Engineer: How does a binder cover a mostly helical surface where oily and aromatic side chains sit right beside charged ones, without stranding those charges away from water? That is the problem at this site on an Fe-S cluster protector protein from the Terrabacteria group. The binder is a nanobody, and both chains are numbered sequentially, with no antibody scheme.

The target sequence: MATIVCNRCHRRRKPLAEPPAGGDLGKAIVEHVCPACWDEWREMSARLINHYGLNLGLPDHRRELRRAMKEFLGLEE

The starting nanobody: EVQLLESGGGEVQPGGSLRLSCAASGFEFDFRNRSWYRQAPGKQREWVSIIRVFGHTNYAESVKGRFTISRDNAKNTLYLQMSSLRAEDTAVYYCARGDYFIISRRFGELLYWGQGTLVTVKP

This is the structural model for those sequences.
């Protein structure tokens, strides 16, 4: 059974079964983020969207949310 | 409305320690970066430290290893633990908060500052 060491919680966990996004970002999430921390990000992202009134139809808003995701999950380059 | 109130300043000998506090009135976690700035007499205000919305911290080179920023979200309070204080640390210290997303500032939101607390490190 393959495991990863999660970048956010620093514990050894099973990875996500499927990438939650395409491309290199999805691969990085599977390799470095456990399902529990991914679920915490989904919850935090909903709160951020609501608080700041983000419109995910706008590319700039999606870009900023993605930067927040990388910071939250420990995926910053 | 959010208000920021710094406290904990005072006079201290070189090598001494102080802990600054910044109480914010308002709700729980407010999704904003929190930071400390300082202004010495005759100088421009300079950045000291930041704690970002998700907890990451950074420091100006001049204070690394001596100052620690922290927060207590339940009390809505920001702290700056200062140790190994030097004469050049003498300044009025301000806490600040601003938006996490650059997009918000396009709509004219303001950066909020407190009134400051004076730290004097005696010669």
């Amino acid at each position: 059974m393959a495991t990863i060491v999660c970048n956010r919680c620093h514990r050894r966990r099973k990875p996500l079964a499927e990438p939650p996004a395409g491309g290199d970002l999805g691969k990085a999430i599977v390799e470095h983020v456990c399902p529990a921390c991914w679920d915490e990000w989904r919850e935090m992202s909903a709160r951020l969207i609501n608080h700041y009134g983000l419109n995910l139809g706008l590319p700039d808003h999606r870009r900023e949310l993605r930067r927040a995701m990388k910071e939250f999950l420990g995926l910053e380059e | 409305e959010v208000q920021l109130l710094e406290s904990g300043g005072g006079e201290v000998q070189p090598g001494g320690s102080l802990r600054l506090s910044c109480a914010a009135s308002g709700f729980e976690f407010d999704f904003r970066n929190r930071s400390w700035y300082r202004q010495a007499p005759g100088k421009q205000r300079e950045w000291v430290s930041i704690i970002r919305v998700f907890g990451h911290t950074n420091y100006a080179e001049s204070v690394k290893g001596r100052f620690t920023i922290s927060r207590d979200n339940a009390k809505n309070t920001l702290y700056l633990q200062m140790s190994s204080l030097r004469a050049e640390d003498t300044a009025v210290y301000y806490c600040a908060r601003g938006d996490y997303f650059i997009i918000s500032r396009r709509f004219g939101e303001l950066l909020y500052w407190g009134q400051g607390t004076l730290v004097t490190v005696k010669p």

Analyst: All structures and effects on binding here are computed, and none is measured. Each variant mutates the nanobody and is compared with the running best, initially the starting design.

Engineer: What does F31Y+F54W do?

Analyst: The modelled interface deteriorates. Phe31 in CDR1 lies against the target's Met44, Arg47, Leu48, His51 and Tyr52, while Phe54 in CDR2 covers target Met44, Leu48, Ala68, Glu71 and Phe72. The larger, more polar rings may fit poorly, but the variant has no reliable pose, and neither mutation can be blamed alone.

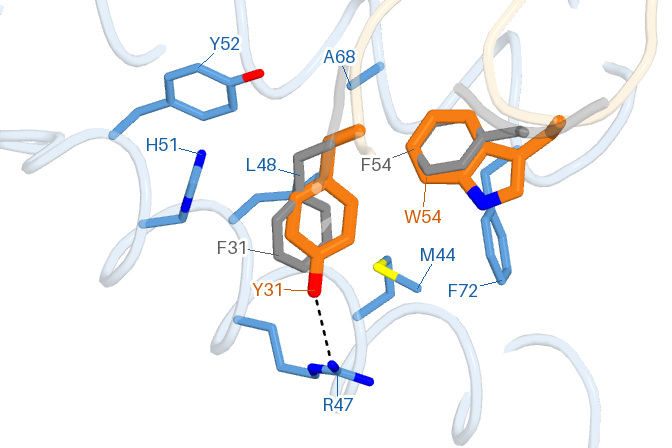
F31Y+F54W near target Met44, Leu48, Tyr52 and Phe72, with old side chains gray, new ones orange and target residues blue. These views use one predicted model apiece and draw its polar contacts as dashes; only those that persist from model to model count as bonds in the text.

Engineer: And F101Y, in CDR3?

Analyst: It also makes the modelled interface deteriorate. Phe101 sits among the target's Leu48, Tyr52, Leu54, Glu64 and Ala68. The tyrosine's placement is uncertain, but a hydroxyl could be costly to bury in such largely nonpolar surroundings.

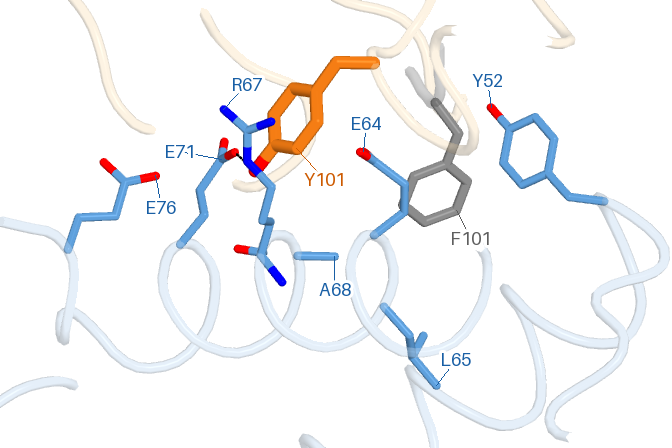
F101Y with target Tyr52, Glu64, Ala68 and Glu71.

Engineer: What about the pair H56D+F101Y?

Analyst: Again the modelled interface deteriorates. His56 in CDR2 touches and hydrogen-bonds to target Glu71, which an aspartate might repel. There is no dependable pose to check, however, and F101Y is already unfavorable alone.

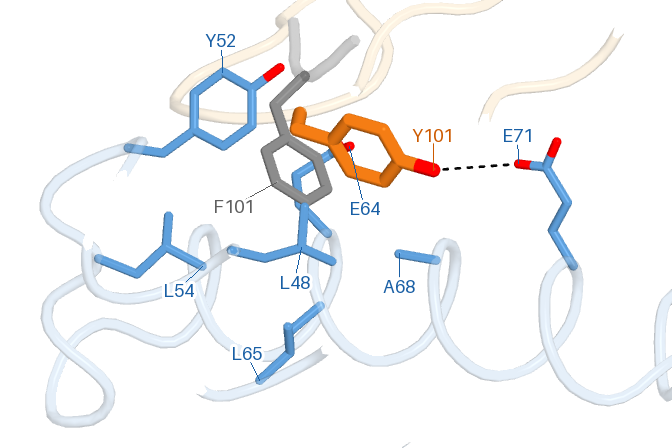
The F101Y mutation of this pair, among target Leu48, Tyr52, Leu54 and Ala68.

Engineer: How does F31L fare?

Analyst: The modelled interface improves greatly, and this becomes the running best. Leu31 keeps contact with target Met44, Arg47 and His51, plus the backbone hydrogen bond to Tyr52, but gives up the ring's packing against Leu48 and Tyr52. The nanobody's Glu28 and Arg32 now rest on target His51 and Tyr52 respectively, while its Arg52 loses packing with target Glu71. A smaller hydrophobic side chain perhaps lets CDR1 settle more comfortably.

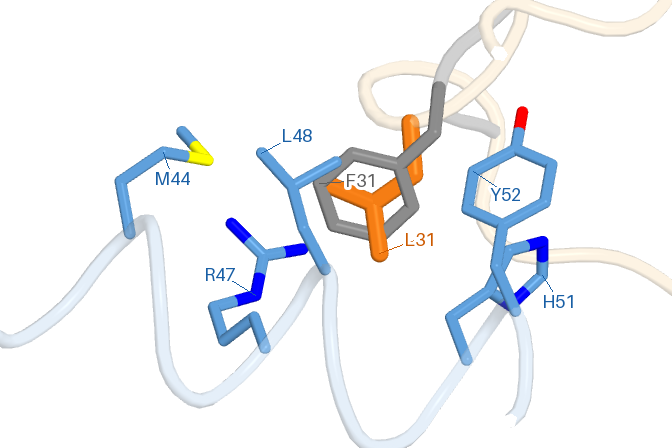
F31L beside target Met44, Arg47, Leu48, His51 and Tyr52.

Engineer: With Leu31 in place, what comes of E28T+R106Y?

Analyst: A large deterioration of the modelled interface. Threonine cannot replace the salt bridge from CDR1's Glu28 to target Arg47, and may also lose its contact with target His51. Arg106 in CDR3 has no consistent partner here. The lost charge pair is a possible cause, but the pose is unresolved and either mutation could be responsible.

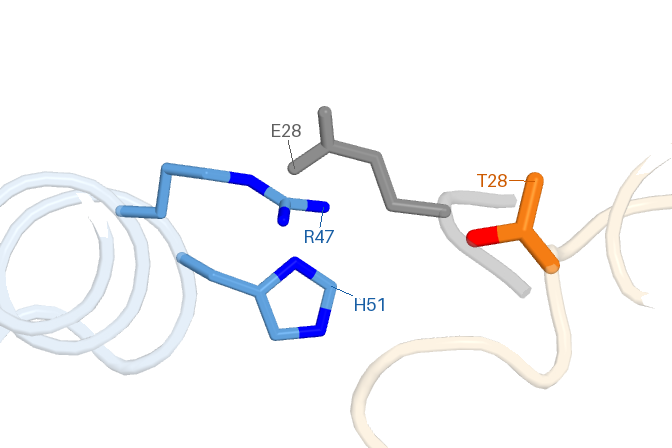
E28T next to target Arg47 and His51.

Engineer: What happens with R32Y+S104V?

Analyst: The modelled interface improves, and both mutations are carried forward. In CDR1, Tyr32 retains arginine's hydrogen bond to target His51 and shifts its packing from target Tyr52 to that histidine, against which nanobody Glu28 no longer packs. In CDR3, Val104 meets target Tyr52 as serine did, but with more nonpolar surface. Either change could supply the gain.

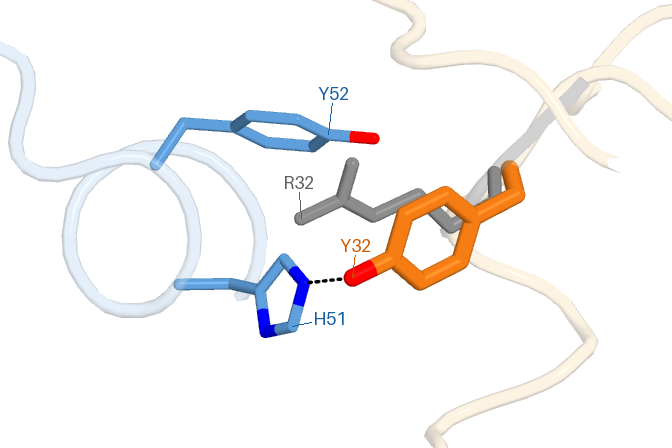
R32Y alongside target His51 and Tyr52.

Engineer: And L31K+Y100W?

Analyst: The modelled interface deteriorates sharply. Lysine puts a positive charge where Leu31 touches target Arg47, which is also positive. Tryptophan removes the hydroxyl of CDR3's Tyr100, a residue that hydrogen-bonds to target Glu71 and lies against Tyr52 and Ala68. Both are plausible costs, though no trustworthy pose supports either.

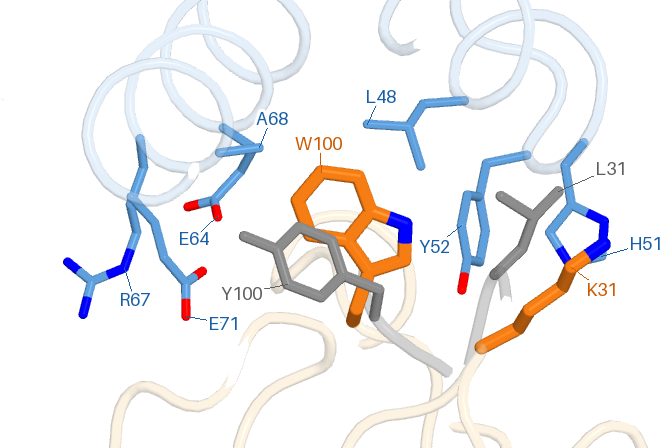
L31K+Y100W with target His51, Tyr52, Ala68 and Glu71.

Engineer: What does L31S+D99W give?

Analyst: Here too the modelled interface deteriorates greatly. Ser31 keeps its contacts with target His51 and Tyr52, but trades leucine's packing against Arg47 for a hydrogen bond. In CDR3, Trp99 only grazes target Tyr52, on which Asp99 rests. The new hydrogen bond apparently cannot make up for looser packing across the pair.

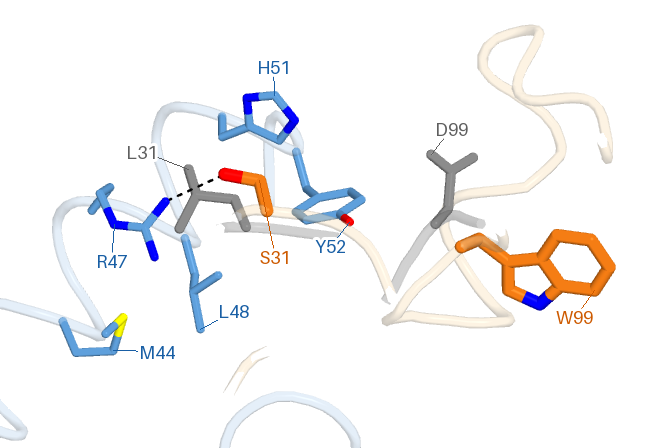
L31S+D99W near target Arg47, His51 and Tyr52.

Engineer: How about Y100W+I103H, both in CDR3?

Analyst: That pair makes the modelled interface deteriorate severely. Trp100 reaches target Leu48 and Glu64 but loses tyrosine's hydrogen bond to Glu71 and the backbone bond to Tyr52. His103 touches only target Glu64, whereas Ile103 also covers Asp60 and His61. Nanobody Phe101 loses target Leu65 as well, suggesting that the loop sits differently.

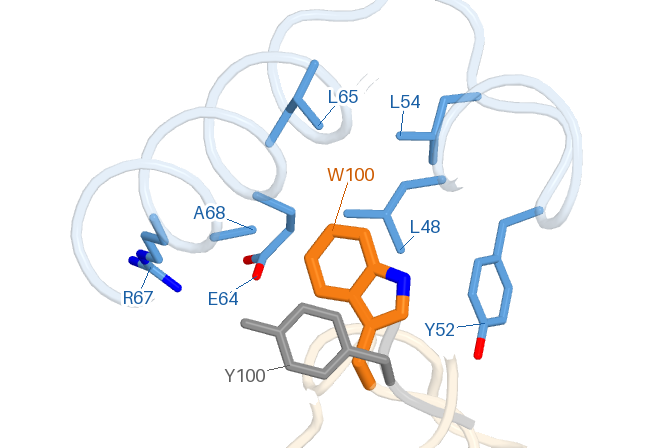
Y100W among target Leu48, Tyr52, Glu64 and Ala68.

Engineer: What is the effect of F101N?

Analyst: The modelled interface deteriorates greatly. In the running best, Phe101 nestles among target Leu48, Tyr52, Leu54, Glu64, Leu65 and Ala68. The variant cannot be placed with confidence, but a small polar amide would probably leave this hydrophobic patch poorly filled.

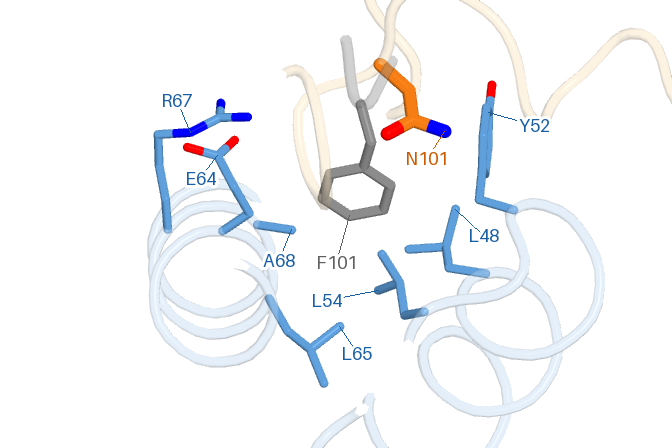
F101N laid onto the earlier design's pose, with target Leu48, Tyr52, Leu54 and Leu65.

Engineer: And H56K+D99M?

Analyst: With these the modelled interface improves, so both join the running best. His56 rests against target Glu71, whereas Lys56 only brushes Glu71 and Glu76. Met99 contacts target Tyr52, as aspartate did. The contacts do not explain the gain. Lysine may suit the acidic neighborhood, or methionine may be easier than a carboxylate to bury beside a ring.

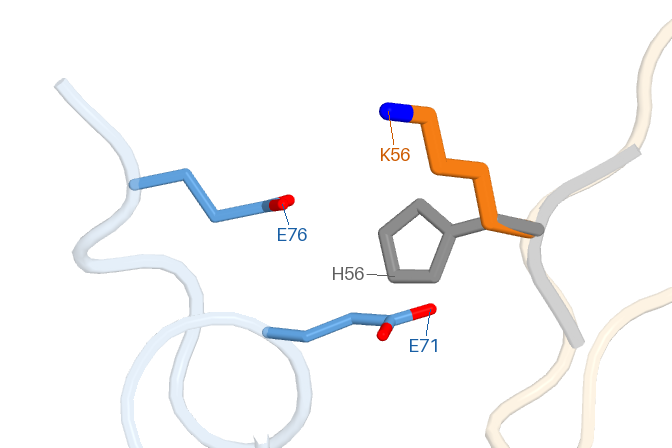
H56K near target Glu71 and Glu76.

Engineer: From there, what does Y32F+Y100W do?

Analyst: The modelled interface deteriorates steeply. Phe32 still touches target His51 but lacks the hydroxyl to hydrogen-bond with it. Trp100 again gains target Leu48 and Glu64 while forfeiting the hydrogen bonds to Glu71 and Tyr52. Nanobody Phe101 and Val104 also lose target Leu65 and Tyr52 respectively. Aromatic bulk seems insufficient, although neither mutation is isolated.

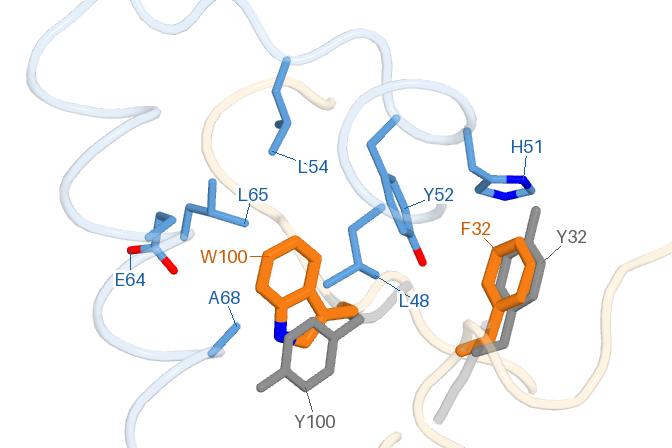
Y32F+Y100W with target Leu48, His51, Tyr52 and Glu64.

Engineer: What follows from R52S+I103V?

Analyst: A large deterioration in the modelled interface. The salt bridge from CDR2's Arg52 to target Glu71 becomes a serine hydrogen bond. Val103 makes a backbone hydrogen bond to target Arg67 in place of isoleucine's packing against Asp60 and His61. Nanobody Tyr32, Phe54 and Lys56 gain contacts, but Met99 leaves target Tyr52, and Tyr100 loses both its backbone bond to that residue and its contact with target Ala68. The binder may be shifting at CDR3's expense.

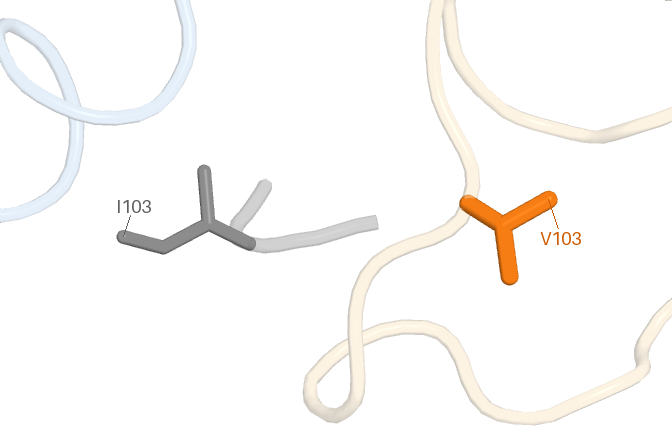
I103V with the old binder laid onto the new pose and no target residue close enough to draw.

Engineer: How does E28N+L31A compare?

Analyst: The modelled interface deteriorates by a wide margin. Glu28 hydrogen-bonds to target His51, while Asn28 finds no lasting partner. Ala31 keeps target His51 and the backbone bond to Tyr52 but no longer reaches Arg47. As with serine, the side chain may be too short, though both come with a second mutation.

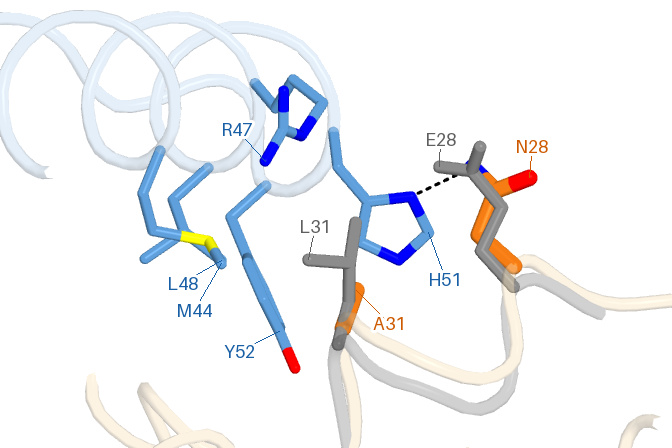
E28N+L31A beside target Arg47, His51 and Tyr52.

Engineer: What does F101Y do in this running best?

Analyst: The modelled interface deteriorates, this time greatly. Tyr101 hydrogen-bonds to target Glu71 and still touches Ala68, but abandons Leu48, Tyr52, Leu54, Glu64 and Leu65. Nanobody Val104 also loses target Tyr52. The hydroxyl appears to draw the ring away from the hydrophobic patch toward a polar partner, a poor exchange.

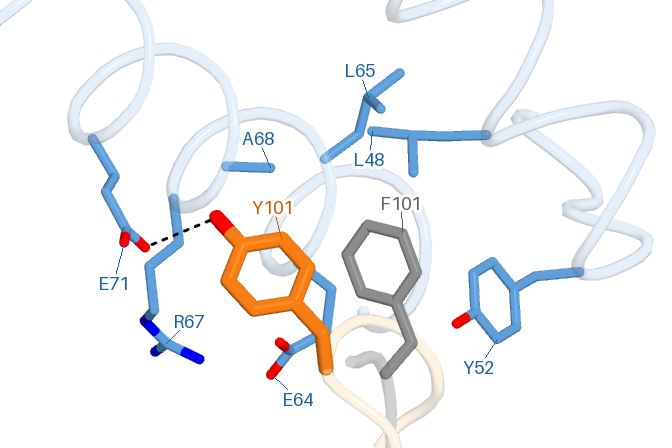
F101Y among target Leu48, Tyr52, Leu65, Ala68 and Glu71.

Engineer: And Y32I+V104Y?

Analyst: The modelled interface deteriorates heavily. Ile32 merely skims target His51 and Tyr52, without tyrosine's hydrogen bond and close contact with His51. Tyr104 keeps valine's contact with target Tyr52, bonds to its backbone and reaches Leu54, while nanobody Ile102 gains a backbone hydrogen bond to target Glu64. The CDR1 loss may outweigh these additions, or Tyr104 may carry its own cost.

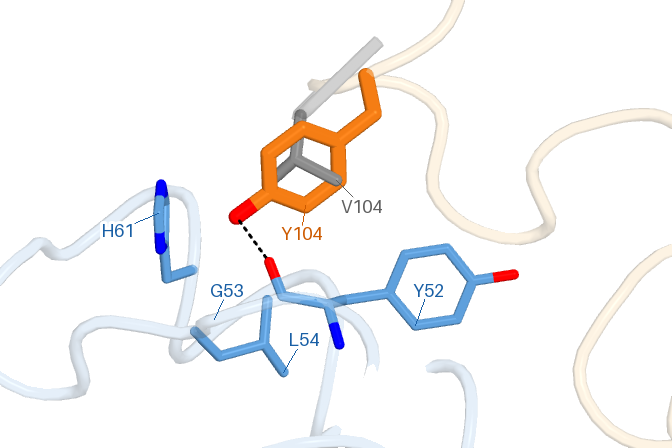
V104Y next to target Tyr52, Gly53, Leu54 and His61.

Engineer: What about I103V+R106Y?

Analyst: It causes the modelled interface to deteriorate. Val103, a carbon shorter than isoleucine, loses hold of target Asp60 and His61, although nanobody Phe54 picks up target Trp41. Neither arginine nor tyrosine at 106 engages the target consistently. That points toward position 103, but R106Y appears only in unfavorable pairs and cannot be cleared.

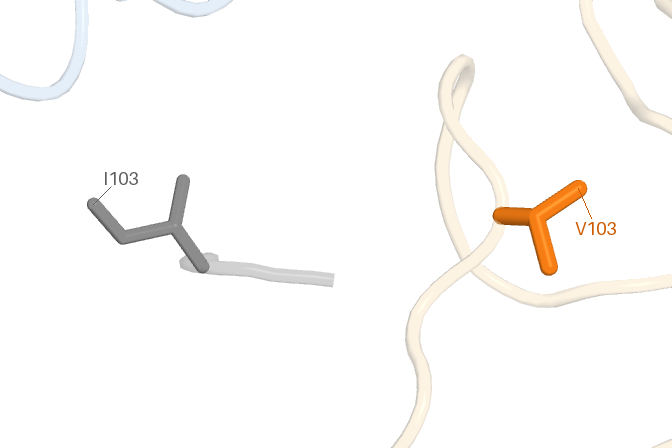
I103V, with the old binder overlaid on the new pose and no target residue within drawing distance.

Engineer: How does E28T+M99P turn out?

Analyst: The modelled interface is essentially unchanged, and the running best stays. Thr28 gives up the hydrogen bond to target His51 and only lightly meets that residue and Arg47. Pro99 retains little of methionine's contact with target Tyr52. Neither original contact seems essential here, unless the mutations offset each other.

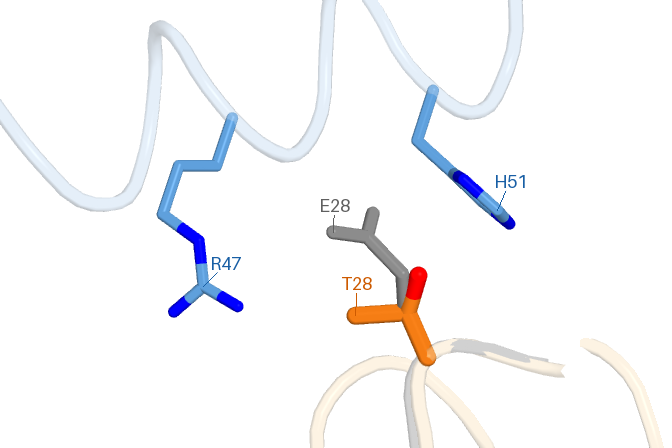
E28T beside target Arg47 and His51.

Engineer: Which design is best overall?

Analyst: The one carrying F31L+R32Y+H56K+D99M+S104V. Its modelled interface is greatly improved over the start and is predicted with confidence.

Its sequence: EVQLLESGGGEVQPGGSLRLSCAASGFEFDLYNRSWYRQAPGKQREWVSIIRVFGKTNYAESVKGRFTISRDNAKNTLYLQMSSLRAEDTAVYYCARGMYFIIVRRFGELLYWGQGTLVTVKP

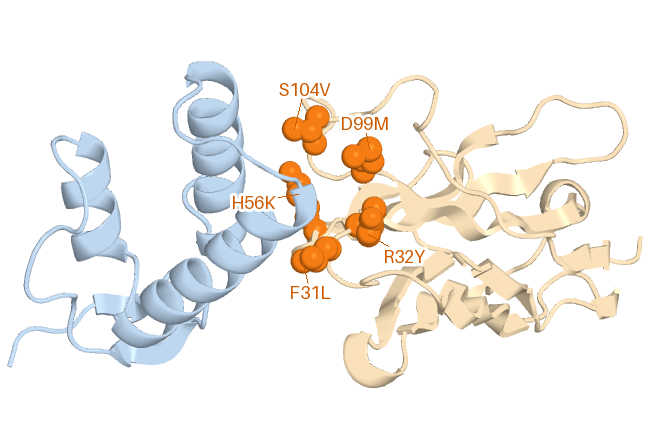
The whole final complex, with the target pale blue, the binder pale orange and side chains that differ from the start as orange spheres.

Engineer: So what does this target want from a binder?

Analyst: The predictions favor a hydrophobic center with polar partners around it. The clearest evidence is for nanobody Phe101 against the target's Leu48, Leu54 and Leu65, and for a medium-sized aliphatic Leu31 beside target Arg47 and His51. Paired mutations give more tentative support to the nanobody's Tyr32 for bonding to target His51, its Tyr100 and Arg52 for satisfying target Glu71, and its Phe54, Ile103 and Val104 for nonpolar packing. Lys56 and Met99 are favored together, though nanobody positions 28 and 99 seem to allow some variation.

On the nanobody, the predictions argue against polar groups at 101 and, less directly, against tiny or positively charged residues at 31, tryptophan at 100, and replacing Tyr32 or Ile103. They also warn against buying a new hydrogen bond at the price of established hydrophobic packing.